Scientist: A tryptophan on a helix marks this site on a phage tail assembly protein from Enterobacteriaceae.

The target sequence is: MESENTIILKKPITAHGEELKELTFREPTGKDIRKNGWPYTMSAGGNIILSGPVIAAYIQDLAGVNPAAVDSMHPTDVNTVGWKIAGFFLVD

The starting nanobody is: QVQLVESGGGLVQAGGSLRLSCAASGRTSSIIRFGWFRQAPGKERDIVAAILVRTGDRYYADSVKGRFTISRDNAKNTVYLQMNSLKPEDTAVYYCNAAYLKENGTGPRDSWGQGTQVTVSS

Folding the sequences together gives this model.
């Protein structure tokens, strides 16, 4: 069965010496939350706000890429991936 | 697309109660938050209450804490606002809101109902 947790990147990145055109994410566990915390907060106005630094940590851990690879990601890709990751915590 | 239909508004005396309902249809499985907002004439639309779908965490504006309760039914496609101890300043059009995620999207999208008038008389 193909993984449903794959995001195609607007701009490919290099991780571990390989060009990656997509990232595939495992589902987070309680251990991930203990390590990284929650990737979002709810604002006083009821909006859901992503936590950039926490999202970056989740990309590293859930996609298995090194920090330099995450640092090199196009900001639009970080945003799209960030909402995919937050979805693990927000969608039933 | 998510569609929202409110009902339950009306005229009520100060101190009274009303229960608003909002039925969601369409792609409801992607909803992450329901909310109730209100807009009085000449004012901006303000948040009243919100509920996260997965965790059930609730938010209330300070002006309604202790008087209003947001809830969902067991089917999870209908959200309610129980409004008790109503005051004239609660008079407004009340809008149901759903925030939902699209696959490969850039953030939550919002759907809004048509609004239901609540009028609280002295």
């Amino acid at each position: 069965m193909e993984s449903e947790n794959t995001i195609i990147l607007k701009k490919p990145i290099t991780a571990h010496g390989e060009e990656l055109k997509e990232l595939t994410f495992r589902e987070p566990t309680g251990k991930d939350i203990r390590k990284n915390g929650w990737p979002y907060t709810m604002s006083a106005g009821g909006n859901i706000i992503l936590s950039g630094p926490v999202i970056a940590a989740y990309i590293q851990d859930l996609a298995g890429v090194n920090p330099a690879a995450v640092d090199s990601m196009h900001p639009t890709d970080v945003n799209t991936v960030g909402w995919k990751i937050a979805g693990f915590f927000l969608v039933d | 697309q998510v569609q929202l239909v409110e009902s339950g508004g009306g005229l009520v005396q100060a101190g009274g109660s009303l229960r608003l309902s909002c039925a969601a249809s369409g792609r409801t499985s992607s909803i992450i938050r329901f909310g109730w907002f209100r807009q009085a004439p000449g004012k901006e639309r303000d948040i009243v209450a919100a509920i996260l779908v997965r965790t059930g965490d609730r938010y209330y504006a300070d002006s309604v804490k202790g008087r209003f309760t947001i809830s969902r039914d067991n089917a999870k496609n209908t959200v309610y606002l129980q409004m008790n101890s109503l005051k004239p300043e609660d008079t407004a059009v009340y809008y149901c809101n759903a925030a939902y995620l699209k696959e490969n999207g850039t953030g939550p999208r919002d759907s809004w109902g048509q609004g239901t008038q609540v009028t609280v008389s002295s």

Numbering is sequential along each chain, with no antibody scheme. What kind of evidence do we have?

Colleague: Every structure and outcome here is a computed prediction, untested by experiment. Each nanobody mutant is built from and compared with the best design so far, the reference.

Scientist: In CDR3, L101 rests against the target's W83. What does L to V at position 101 do?

Colleague: Computed binding goes down sharply, and no reliable pose emerges. Valine is shorter and branches nearer the backbone, so it may fail to reach the ring.

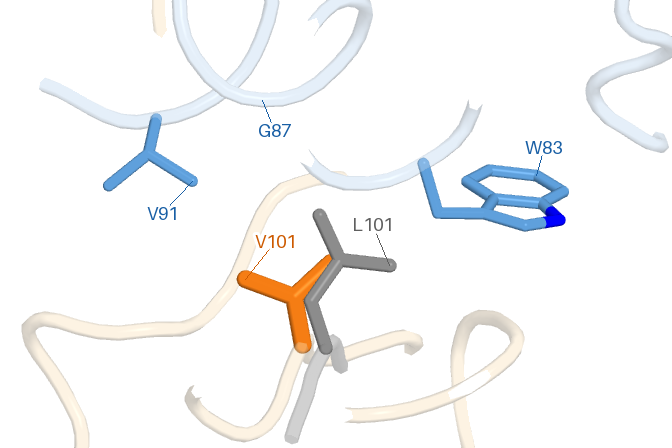
L to V at position 101, with the old side chain gray, the new one orange, and target W83, G87 and V91 blue. Dashes in these pictures mark polar contacts in a single prediction; the description keeps to bonds found in a majority of the models.

Scientist: L52 in CDR2 lies against target M42 and I48. What about L to K at position 52?

Colleague: That is predicted to be strongly deleterious. The nanobody cannot be placed with confidence, plausibly because burying a charge among nonpolar side chains is costly.

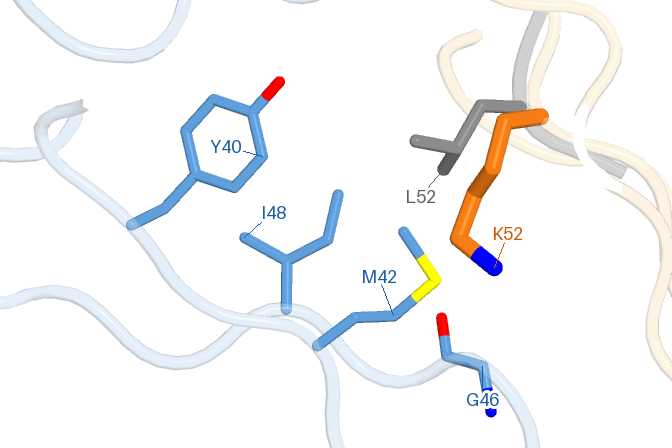
L to K at position 52, with target Y40, M42, G46 and I48.

Scientist: R54 in CDR2 hydrogen-bonds to the target backbone at F88 and V91 and touches L90. And R to K at position 54?

Colleague: It is a predicted gain and becomes the reference. Lysine keeps the F88 bond and L90 contact, loses the V91 bond, and meets target D92. A slimmer cation may fit better beside that acidic residue.

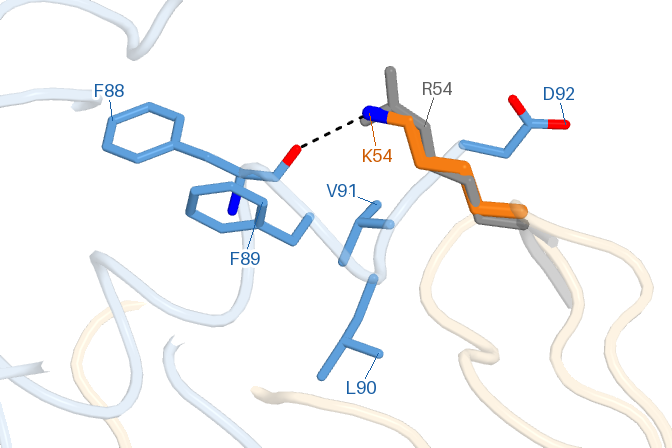
R to K at position 54, with target F88 through D92.

Scientist: T55 in CDR2 grazes target Y40, while the backbone of T106 in CDR3 hydrogen-bonds to target N79 and W83. What of T to D at position 55 with T to L at position 106?

Colleague: The modelled interaction gets weaker. Both positions keep their contacts, but K54 loses its bond to target F88, while Y59 gains contact with target G46. Neither substitution can be blamed separately.

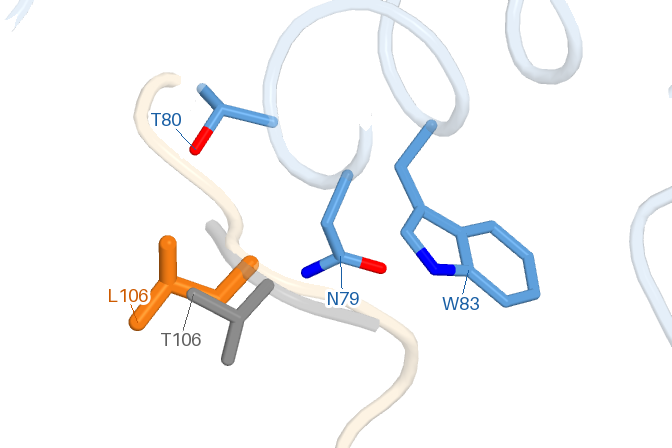
T to L at position 106, with target N79, T80 and W83.

Scientist: R33 in CDR1 touches target M42 and G46, bonding to the latter's backbone. Y100 in CDR3 has no lasting contact. Suppose we pair R to K at position 33 with Y to R at position 100?

Colleague: The pair is expected to enhance affinity, and both carry forward. K33 keeps the G46 bond and now leans on target I48, while L101 gains target V91. R100 stays without a steady partner. Improved nonpolar packing may be the reason, but the credit cannot be divided.

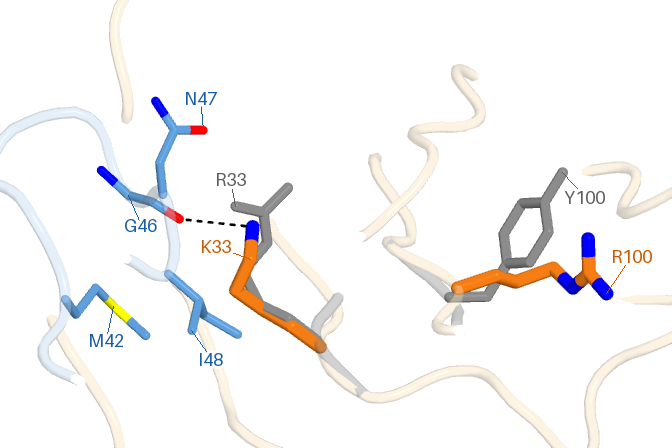
R to K at position 33 and Y to R at position 100, with target M42, G46, N47 and I48.

Scientist: With L101 now touching target W83 and V91, how does L to I at position 101 fare?

Colleague: It is expected to reduce affinity. Isoleucine keeps W83 but loses V91. Together with the valine result, this suggests that branching near the backbone suits the spot poorly.

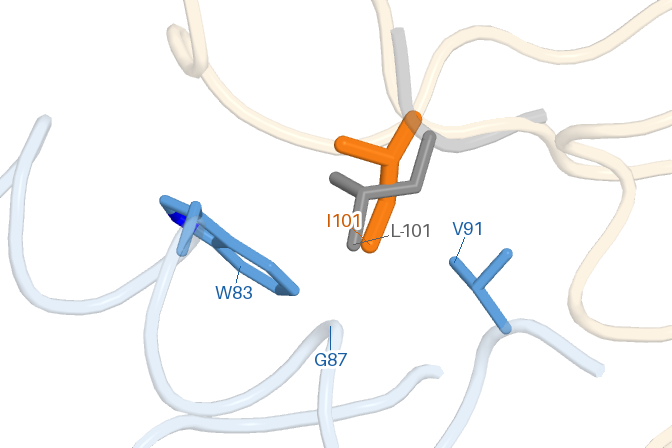
L to I at position 101, with target W83, G87 and V91.

Scientist: S29 in CDR1 just brushes target V91. What about S to T at position 29?

Colleague: That is predicted to be neutral, so the reference stands. The faint contact disappears and probably contributes little.

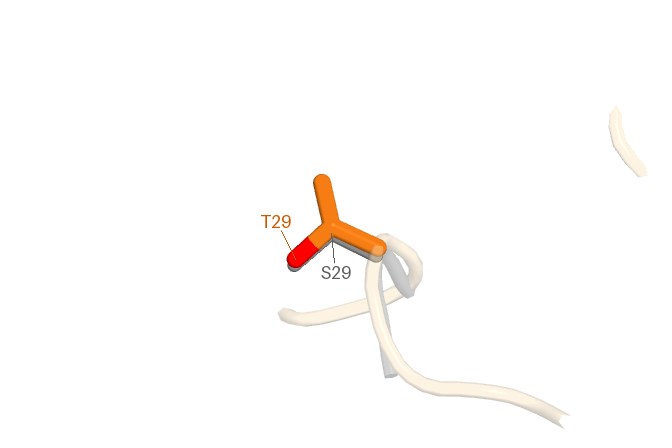
S to T at position 29, with no target residue near enough to draw.

Scientist: G107 in CDR3 makes only glancing contact with target W83. And G to L at position 107?

Colleague: A large predicted loss. Leucine merely skims target N79 and W83, T106 loses its backbone bonds to both, and binder E103 loses its salt bridge to target K84. The loop may need glycine's small size or flexibility.

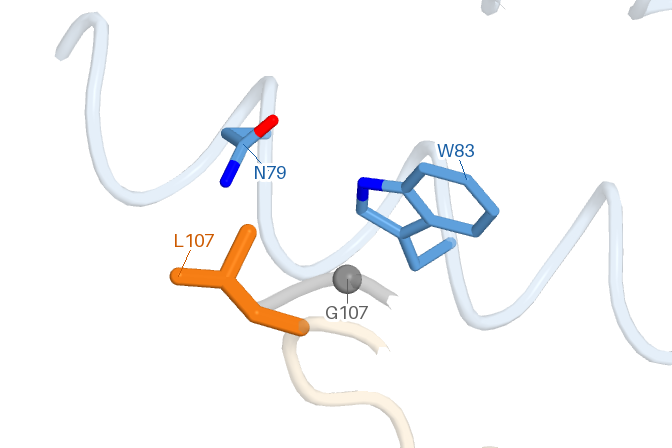
G to L at position 107, with target N79 and W83.

Scientist: K54 bonds to target F88 and sits against L90 and D92. What follows from K to E at position 54?

Colleague: The modelled interaction gets much weaker. The pose shifts, putting E54 against target W38, F89 and L90. Other contacts form, but binder I32, I47 and Y59 each lose an interaction. Repulsion from target D92 is a likely cause, and glutamate cannot donate lysine's hydrogen bond.

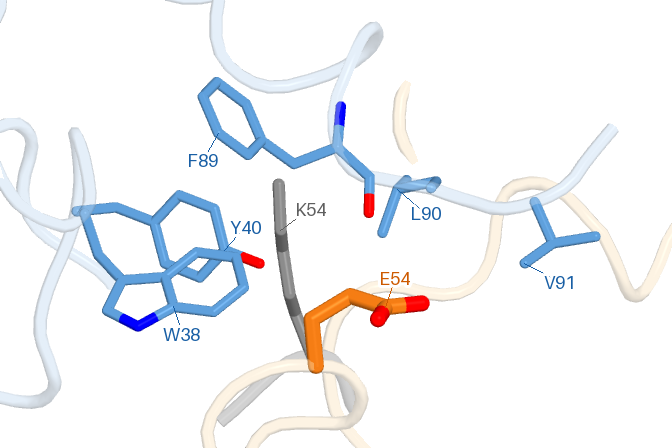
K to E at position 54, with the old binder laid onto the new pose beside target W38, Y40, F89, L90 and V91.

Scientist: Take L to R at position 101 with T to Q at position 106. The leucine contacts target W83 and V91, and the threonine's backbone holds target N79 and W83.

Colleague: Computed binding goes down steeply, leaving no dependable pose. A charge at the nonpolar 101 contact is the natural suspect, though this mutant does not isolate it.

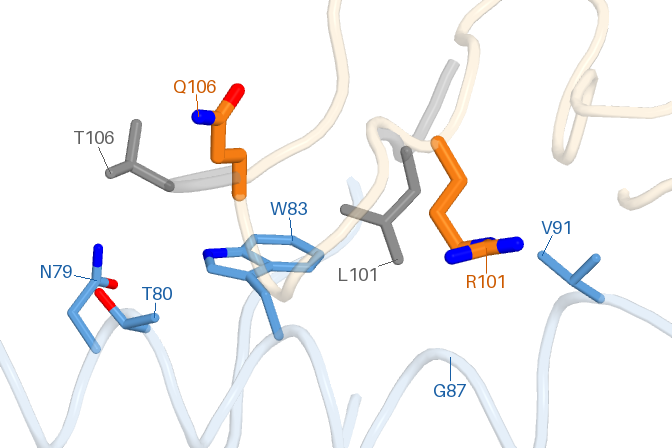
L to R at position 101 and T to Q at position 106, with target N79, W83 and V91.

Scientist: What about T to A at position 106 alone, given those backbone bonds?

Colleague: Predicted affinity holds steady, and the reference keeps threonine. Both bonds survive, and K54 adds contact with target F89. The threonine side chain seems dispensable.

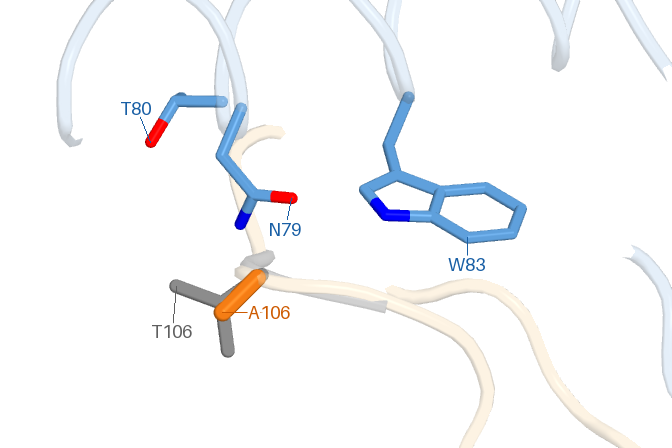
T to A at position 106, with target N79, T80 and W83.

Scientist: Returning to the glycine that grazes target W83, what does G to N at position 107 do?

Colleague: It is predicted to be deleterious. Asparagine hydrogen-bonds to target N79 and W83, but T106 loses its N79 bond and E103 its salt bridge. The new bonds apparently fail to repay the disturbance to the loop.

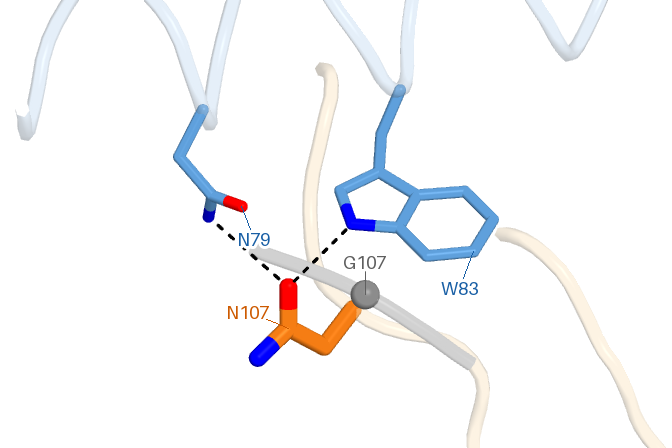
G to N at position 107, with target N79 and W83.

Scientist: S30 in CDR1 has no stable partner on the target. How about S to R at position 30?

Colleague: Computed binding goes up, making this the reference. R30 settles against target V91, as does K54, and binder N104 gains a hydrogen bond to target K84. Arginine's long chain probably reaches a surface that serine cannot.

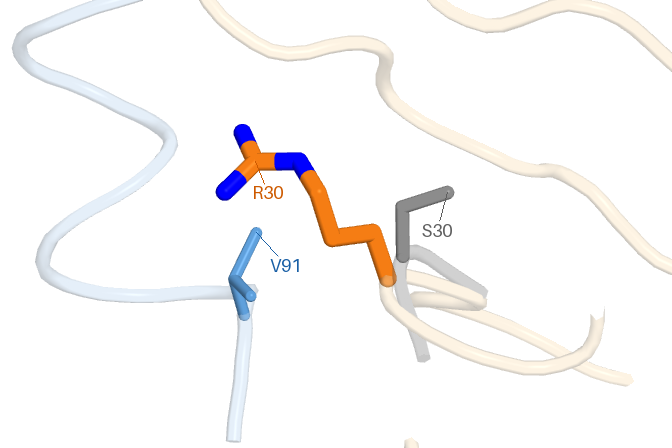
S to R at position 30, with target V91.

Scientist: A99 in CDR3 lacks steady target contact, and T106 still makes its backbone bonds. What of A to V at position 99 with T to H at position 106?

Colleague: That gives a predicted loss. Neither new residue holds the target steadily, E103 loses its salt bridge, and N104 lets go of target I7 and K84. CDR3 may be sitting differently.

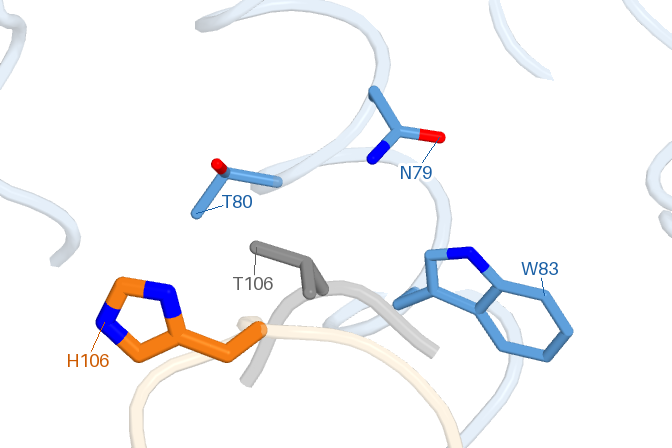
T to H at position 106 in the double mutant, with target N79, T80 and W83.

Scientist: And T to H at position 106 by itself, starting from the same backbone bonds?

Colleague: Computed binding is about unchanged, so the reference stays. Histidine keeps those bonds and adds one to target T80. The preceding loss therefore points to V99, alone or combined with histidine, perhaps through crowding of the loop.

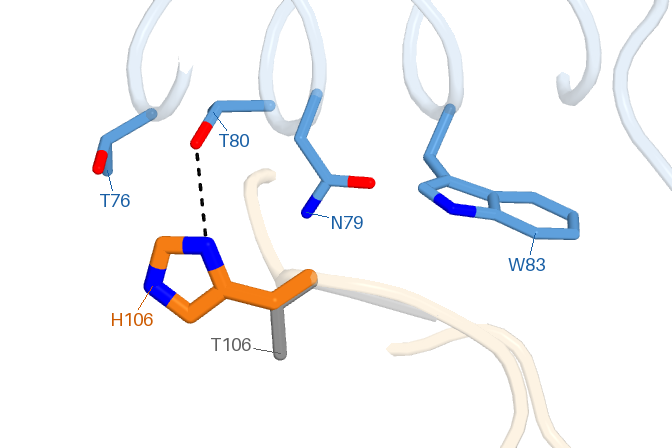
T to H at position 106, with target T76, N79, T80 and W83.

Scientist: D57 in CDR2 has no persistent target contact. What does D to E at position 57 bring?

Colleague: It is predicted to be neutral and is not kept. Y59 gains contact with target A44, but glutamate finds no partner, which probably explains the indifference.

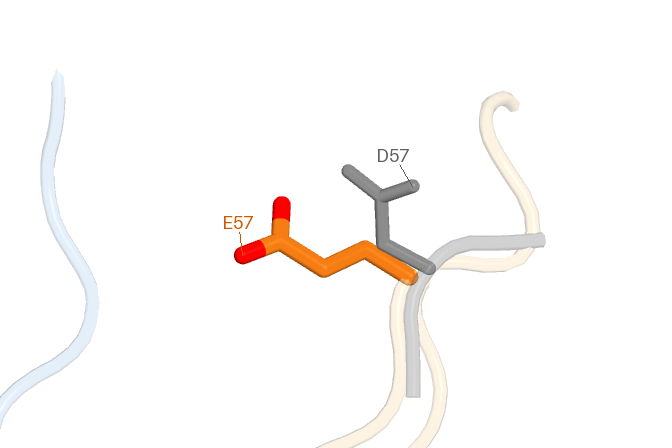
D to E at position 57, with no target residue near enough to draw.

Scientist: Which design comes out best overall?

Colleague: The one combining R to K at position 54, R to K at position 33, Y to R at position 100 and S to R at position 30. Its modelled interaction is far stronger than the starting nanobody's, and its interface is predicted with confidence.

Its sequence is: QVQLVESGGGLVQAGGSLRLSCAASGRTSRIIKFGWFRQAPGKERDIVAAILVKTGDRYYADSVKGRFTISRDNAKNTVYLQMNSLKPEDTAVYYCNAARLKENGTGPRDSWGQGTQVTVSS

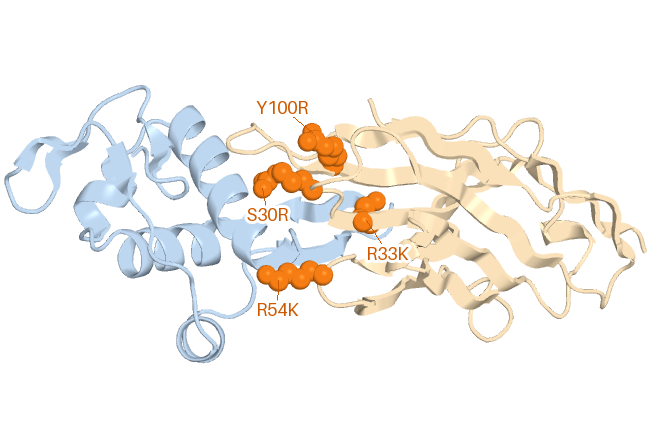
The final complex, with the target pale blue, the binder pale orange, and side chains that differ from the start as orange spheres.

Scientist: So what does this target want from a binder?

Colleague: The predictions favor nonpolar packing: leucine at 101 against target W83 and V91, leucine at 52 against target Y40 and M42, and the unvaried I32 against target I48, L90 and V91. Around these they favor long, positive side chains, with lysine at 54 near target F88 and D92 and arginine at 30 on target V91. K33 and R100 are supported only as a pair.

In CDR3, they favor glycine at 107 and probably alanine at 99, preserving the backbone bonds from 106 and the hold of E103 and N104 on target K84. Position 106 tolerates alanine or histidine, and 29 and 57 accept conservative substitutions. They argue against an acid at 54, lysine at 52, valine or isoleucine at 101, and added bulk at 107, even when it brings new hydrogen bonds.